# Antibody Fv variants against a flagellar basal-body/hook protein

The target was a flagellar basal-body/hook protein C-terminal domain-containing protein from Planctomycetaceae.

Target sequence: MAISSVTSAMNTALYSIDRTSQRVAEIAENVSYGIESETGESSPLIDSGIAELPLLKHQIAANVKVFETAESLFNTLLSQRRR

Starting Fv, with heavy (HC) and light (LC) chains each numbered sequentially: VH: QVQLVQSGAEVKKPGASVKVSCKASGYTFTLLPMNWVRQATGQGLEWMGWMMPLSGNTGYAQKFQGRVTMTRNTSISTAYMELSSLRSEDTAVYYCARSTPLSSDSLGLRPEVWGQGTTVTVSS VL: QSVLTQPPSVSAAPGQKVTISCSGSSSNIGDYDVYWYQQLPGTAPKLLIYSDSNRASGIPDRFSGSKSGTSATLGITGLQTGDEADYYCGTLDDSLGVTAVFGGGTKLTVL

All structures and binding changes here came from computation, not measurement.

## 1. HC L107A + LC S27Y

HC Leu107 in CDR-H3 rested against target Ile3, Phe74 and Leu78, while LC Ser27 in CDR-L1 grazed target Arg82. The predicted call was sharply reduced binding. No reliable pose emerged. Alanine probably left the hydrophobic patch underfilled, though the tyrosine may also have contributed.

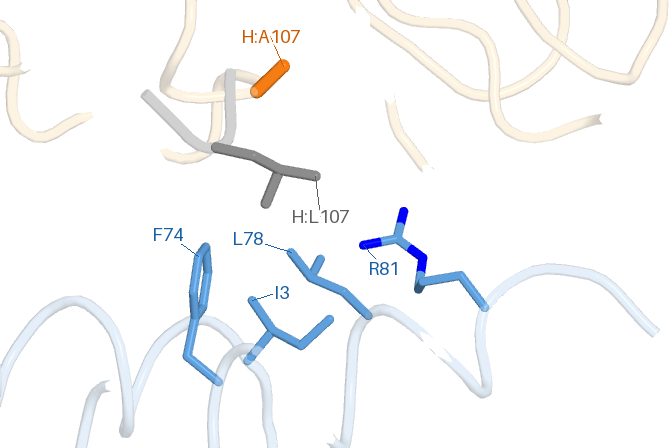
HC L107A overlaid on the earlier pose, with the old side chain gray, the new one orange, and target Ile3, Phe74, Leu78 and Arg81 blue. Each close-up shows one of several predicted models, with close polar atoms joined by dashes; the discussion ignores those that don't recur across predictions.

## 2. HC M52F + HC N57T

In CDR-H2, HC Met52 touched target Leu14 and Phe67, and HC Asn57 lay against target Glu71. With the starting design as the baseline, the pair greatly lowered predicted affinity. The complex could not be placed with confidence. A rigid ring may have crowded the methionine's space, or threonine may have suited the glutamate poorly.

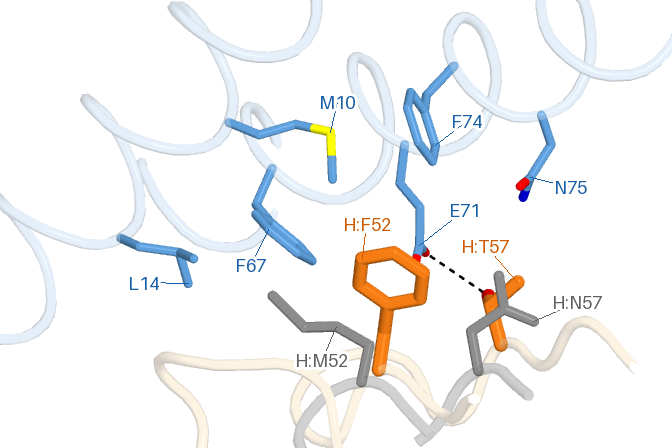
HC M52F + HC N57T near target Leu14, Phe67, Glu71 and Asn75.

## 3. HC N57R + LC Y32L

HC Asn57 bordered target Glu71, and LC Tyr32 in CDR-L1 leaned on and hydrogen-bonded to target Arg81. Due to these replacements, the modelled interaction was badly undermined. Without a dependable pose, there was no evidence that the new arginine paired with the glutamate. Its length could have been a problem, as could losing the tyrosine's hydroxyl.

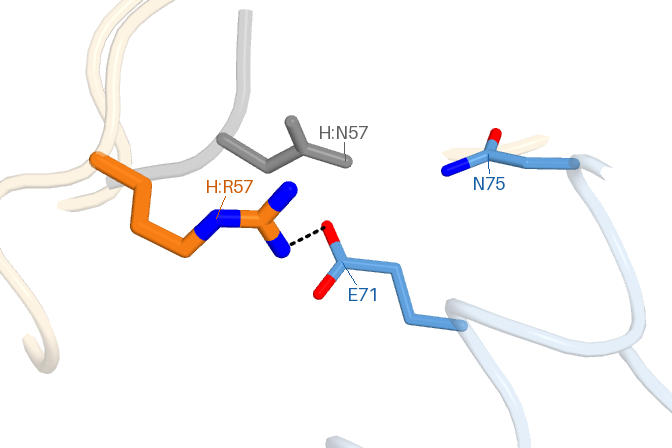
HC N57R beside target Glu71 and Asn75.

## 4. HC M52I + HC S55H

HC Met52 met target Leu14 and Phe67, while nearby HC Ser55 hydrogen-bonded to target Glu71. For this variant, the interface was predicted to bind far worse. Its geometry was uncertain. Histidine may have been too large to reproduce serine's hydrogen bond, and isoleucine's branch near the backbone may have fitted poorly.

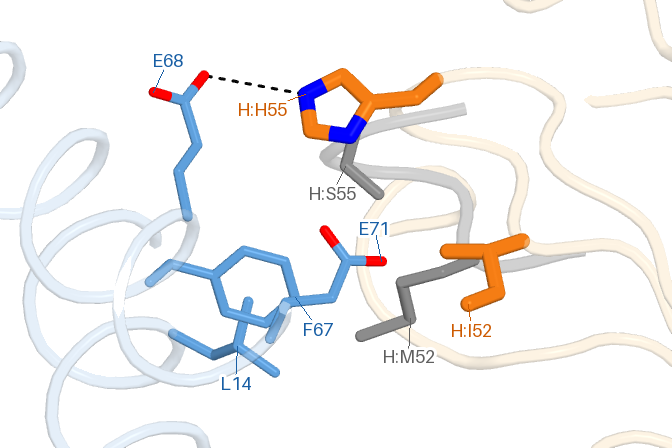
HC M52I + HC S55H with target Leu14, Phe67, Glu68 and Glu71.

## 5. HC N57K + HC L107W

HC Asn57 contacted target Glu71, and HC Leu107 covered target Ile3, Phe74 and Leu78. The prediction came back as much weaker binding. No trustworthy pose resulted. Tryptophan plausibly overfilled the leucine's site, but its effect could not be separated from the lysine's.

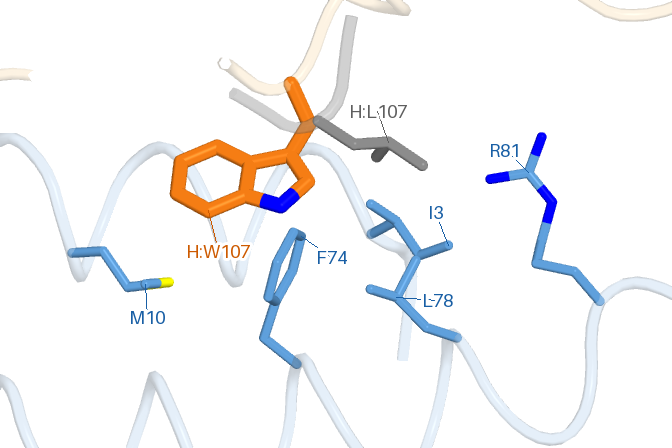
HC L107W overlaid on the earlier pose, near target Ile3, Met10, Phe74 and Leu78.

## 6. HC L107Y

This time HC Leu107, against target Ile3, Phe74 and Leu78, was replaced alone. Relative to the baseline, still the starting design, tyrosine lowered computed affinity. Its contacts could not be assigned, but the result suggested that this patch preferred a compact aliphatic side chain to a long ring with a polar tip.

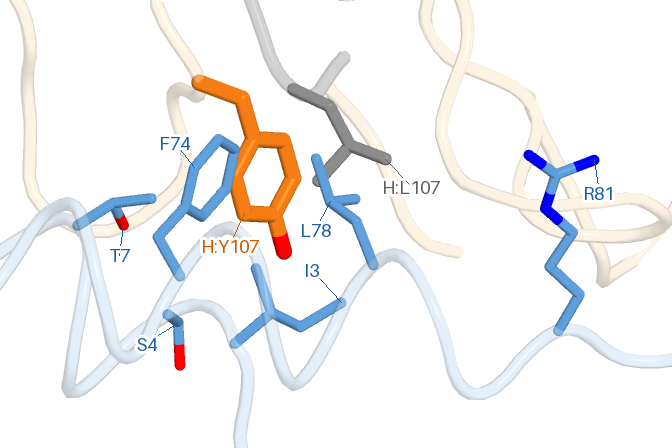
HC L107Y among target Ile3, Thr7, Phe74 and Leu78.

## 7. HC L31R + HC S104E

HC Leu31 in CDR-H1 touched target Leu14 and Asp18, and HC Ser104 in CDR-H3 touched target Ser4. With these replacements, the predicted interaction was reinforced, and both entered the baseline.

HC Arg31 kept the contact with target Leu14, reached Tyr15 and formed a salt bridge with Asp18. HC Glu104 stayed against target Ser4, while HC Met52 lost touch with target Leu14. Arginine likely suited this mixed surface by offering a hydrocarbon stem to the leucine and a positive tip to the aspartate, although neither replacement was tested alone.

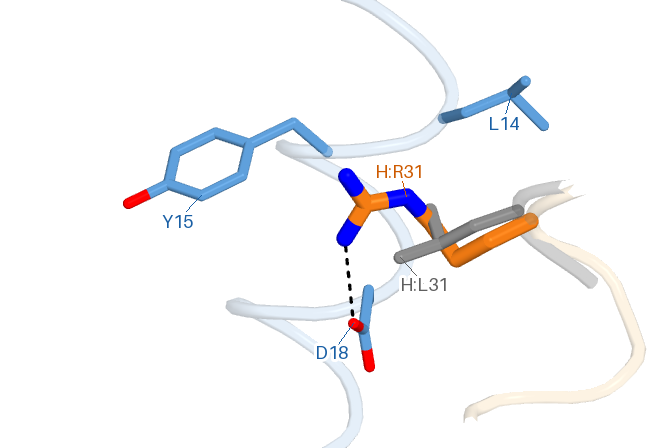
HC L31R with target Leu14, Tyr15 and Asp18.

## 8. HC R31G + LC V98I

HC Arg31 engaged target Leu14, Tyr15 and Asp18, and LC Val98 in CDR-L3 sat against target Leu78 and Arg81. This variant was expected to bind worse. HC Gly31 only brushed target Leu14, and LC Ile98 kept only target Arg81, though HC Met52 regained target Leu14. Losing the salt bridge and some hydrophobic contact was the likely cost.

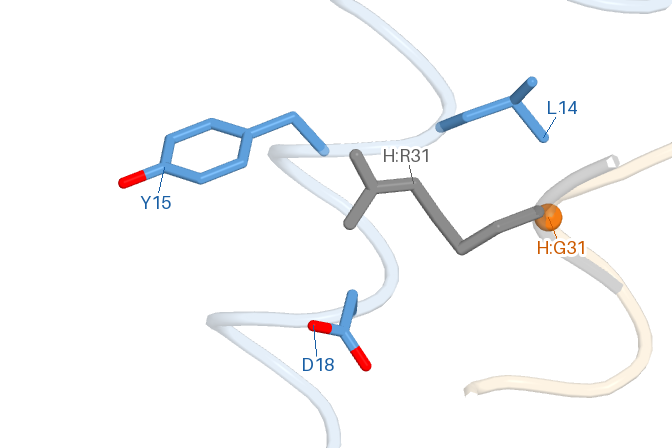
HC R31G beside target Leu14, Tyr15 and Asp18.

## 9. HC R31Y + LC Y32N

HC Arg31 held the salt bridge to target Asp18, and LC Tyr32 hydrogen-bonded to target Arg81. The computed verdict was a large loss of binding. No convincing pose was found. Tyrosine lacks arginine's charge and asparagine lacks tyrosine's reach, so both polar links may have suffered.

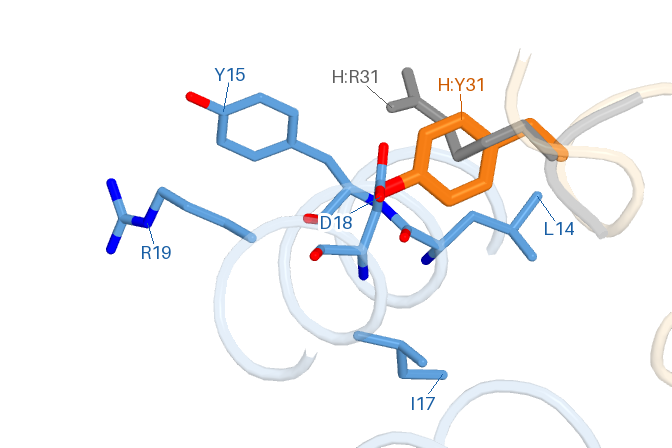
HC R31Y overlaid on the earlier pose, near target Leu14, Tyr15 and Asp18.

## 10. HC L54F + LC D33N

HC Leu54 in CDR-H2 rested on target Leu14 and Phe67, whereas LC Asp33 in CDR-L1 had no lasting target contact. Against the baseline, the pair raised predicted affinity, and both were kept.

HC Phe54 retained the leucine's contacts and added target Ile17, while LC Asn33 remained without a steady partner. The broader ring probably covered more of the hydrophobic surface across the target's helices, though removing a negative charge could have helped indirectly.

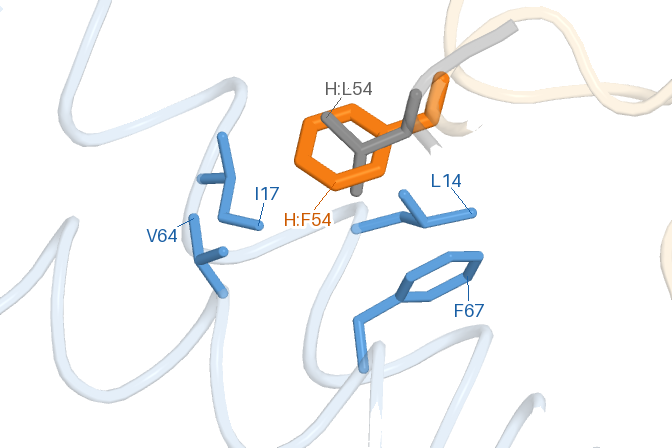
HC L54F with target Leu14, Ile17, Val64 and Phe67.

## 11. HC T30F

HC Thr30 in CDR-H1 only skimmed target Leu14. Owing to this single replacement, the modelled interaction was strengthened, and the variant became the baseline. HC Phe30 lay across target Leu14, Ile17 and Asp18. The ring apparently reached surface that threonine was too short to cover, on the same patch that HC Phe54 used.

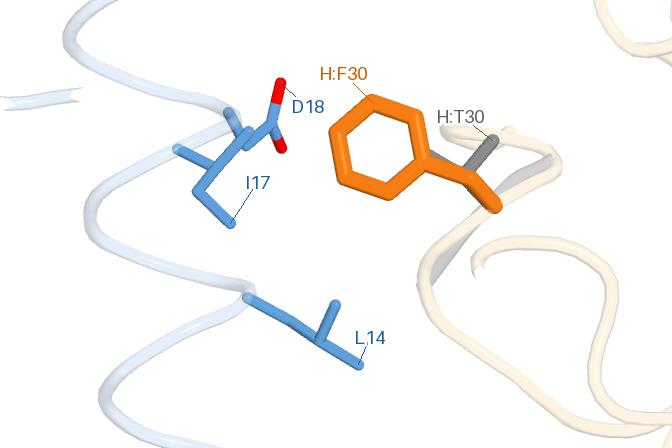
HC T30F beside target Leu14, Ile17 and Asp18.

## 12. HC F54A + LC V98E

HC Phe54 now spanned target Leu14, Ile17, Val64 and Phe67, and LC Val98 touched target Leu78 and Arg81. The resulting interface was predicted to bind much more weakly. The pose was unresolved. Alanine probably left a hydrophobic gap, and glutamate may have been unwelcome beside the target's leucine despite the nearby arginine.

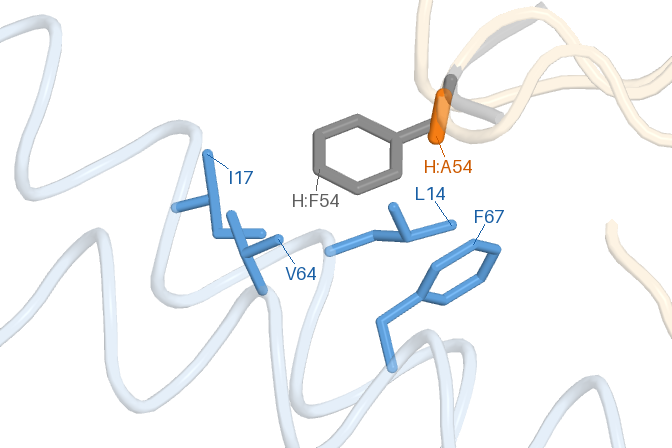
HC F54A with target Leu14, Ile17, Val64 and Phe67.

## 13. HC F30I + LC V98W

HC Phe30 covered target Leu14, Ile17 and Asp18, while LC Val98 met target Leu78 and Arg81. The predicted call was a steep drop in binding.

HC Ile30 scarcely reached target Leu14, and LC Trp98 kept only target Leu78. HC Leu102 gained target Thr7, but HC Arg31 lost target Leu14, and LC Tyr32 and LC Asp94 no longer lay against target Arg81. Too little bulk at one site and too much at the other may have loosened both regions.

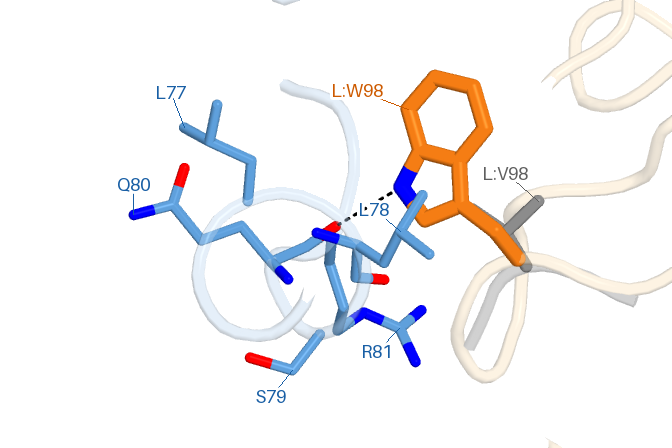
LC V98W near target Leu77, Leu78 and Arg81.

## 14. HC L107E + LC G97N

HC Leu107 contacted target Ile3 and Phe74, and LC Gly97 in CDR-L3 grazed target Arg82. Compared with the baseline, computed affinity fell a long way. No reliable structure was obtained. Burying a carboxylate among hydrophobic residues was probably costly, and replacing glycine might also have strained its loop.

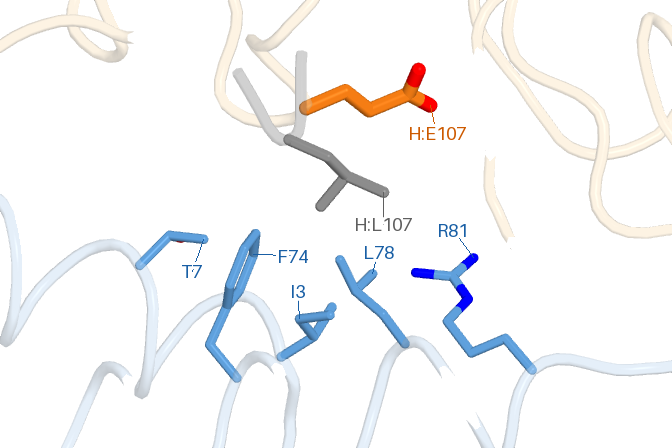
HC L107E overlaid on the earlier pose, near target Ile3, Phe74 and Leu78.

## 15. HC W50V + HC M52N

In CDR-H2, HC Trp50 leaned on target Phe74 and HC Met52 on target Phe67. These replacements left the predicted interaction essentially undisturbed, and they were not carried forward.

HC Val50 made no stable contact, and HC Asn52 lightly touched target Met10, Phe67 and Glu71. HC Asn57 lost a hydrogen bond to target Asn75, and LC Tyr32 and LC Asp94 stopped resting on target Arg81. HC Leu102 gained target Thr7 and Phe74, perhaps compensating, but the contacts did not fully explain the tolerance.

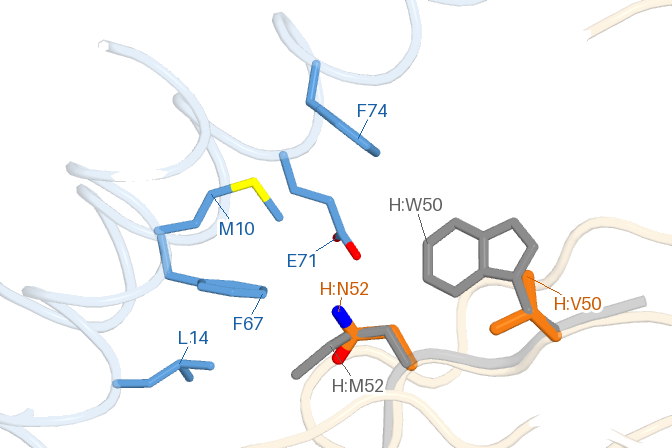
HC W50V + HC M52N with target Met10, Phe67, Glu71 and Phe74.

## 16. HC L102S

HC Leu102 in CDR-H3 pressed against target Met10, and its backbone hydrogen-bonded to target Asn11. For the serine variant, the interface was modelled to bind far worse. No clear pose emerged. Serine could in principle make the same backbone bond, so the loss pointed to leucine's hydrophobic bulk, which may also have positioned the loop.

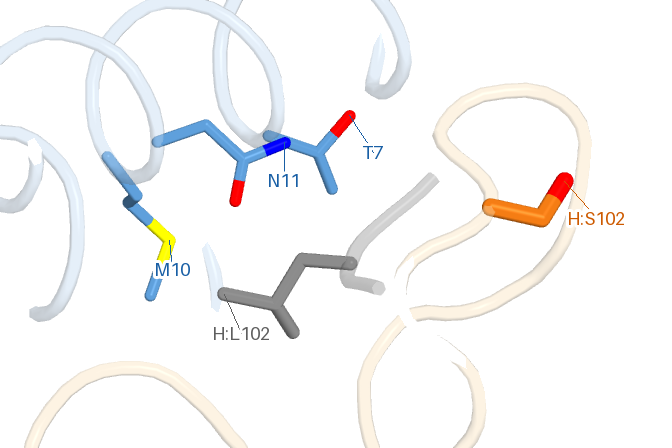
HC L102S overlaid on the earlier pose, near target Thr7, Met10 and Asn11.

## The final design and what this target wants

Variant 11 was the best overall and was predicted to bind far better than the start, with a confidently modelled interface. It carried HC T30F + HC L31R + HC L54F + HC S104E + LC D33N.

Final sequence: VH: QVQLVQSGAEVKKPGASVKVSCKASGYTFFRLPMNWVRQATGQGLEWMGWMMPFSGNTGYAQKFQGRVTMTRNTSISTAYMELSSLRSEDTAVYYCARSTPLSEDSLGLRPEVWGQGTTVTVSS VL: QSVLTQPPSVSAAPGQKVTISCSGSSSNIGDYNVYWYQQLPGTAPKLLIYSDSNRASGIPDRFSGSKSGTSATLGITGLQTGDEADYYCGTLDDSLGVTAVFGGGTKLTVL

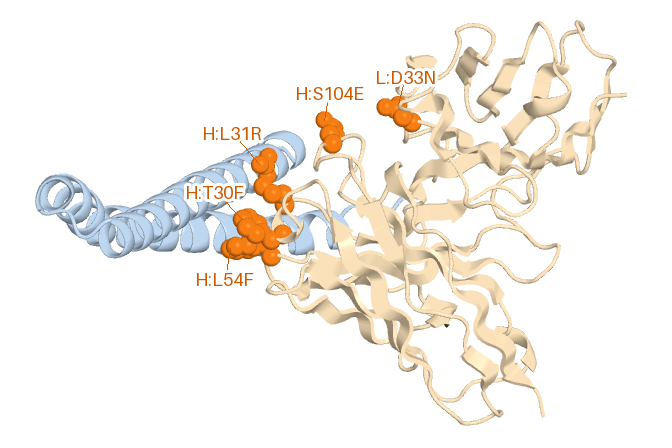
The final complex, with the target pale blue, the binder pale orange and side chains differing from the start as orange spheres.

The predictions favored aromatic rings at HC 30 and HC 54 over target Leu14 and Ile17, with the latter also reaching target Val64 and Phe67, and arginine at HC 31 opposite target Asp18. They also favored leucine at HC 102 against target Met10 and at HC 107 against target Ile3 and Phe74. Only HC 30, 102 and 107 were tested in isolation.

More tentatively, they favored keeping small, polar HC Ser55 and HC Asn57 by target Glu71, LC Tyr32 by target Arg81, and compact LC Val98 by target Leu78. HC Trp50 and HC Met52 tolerated being shrunk together.

The predictions argued against trimming the rings at HC 30 and HC 54, removing the charge at HC 31, putting serine at HC 102, or making HC 107 tiny, aromatic or acidic. A nearby opposite charge was no guarantee either: both variants with a basic residue at HC 57 had far lower predicted affinity, though each carried a second replacement.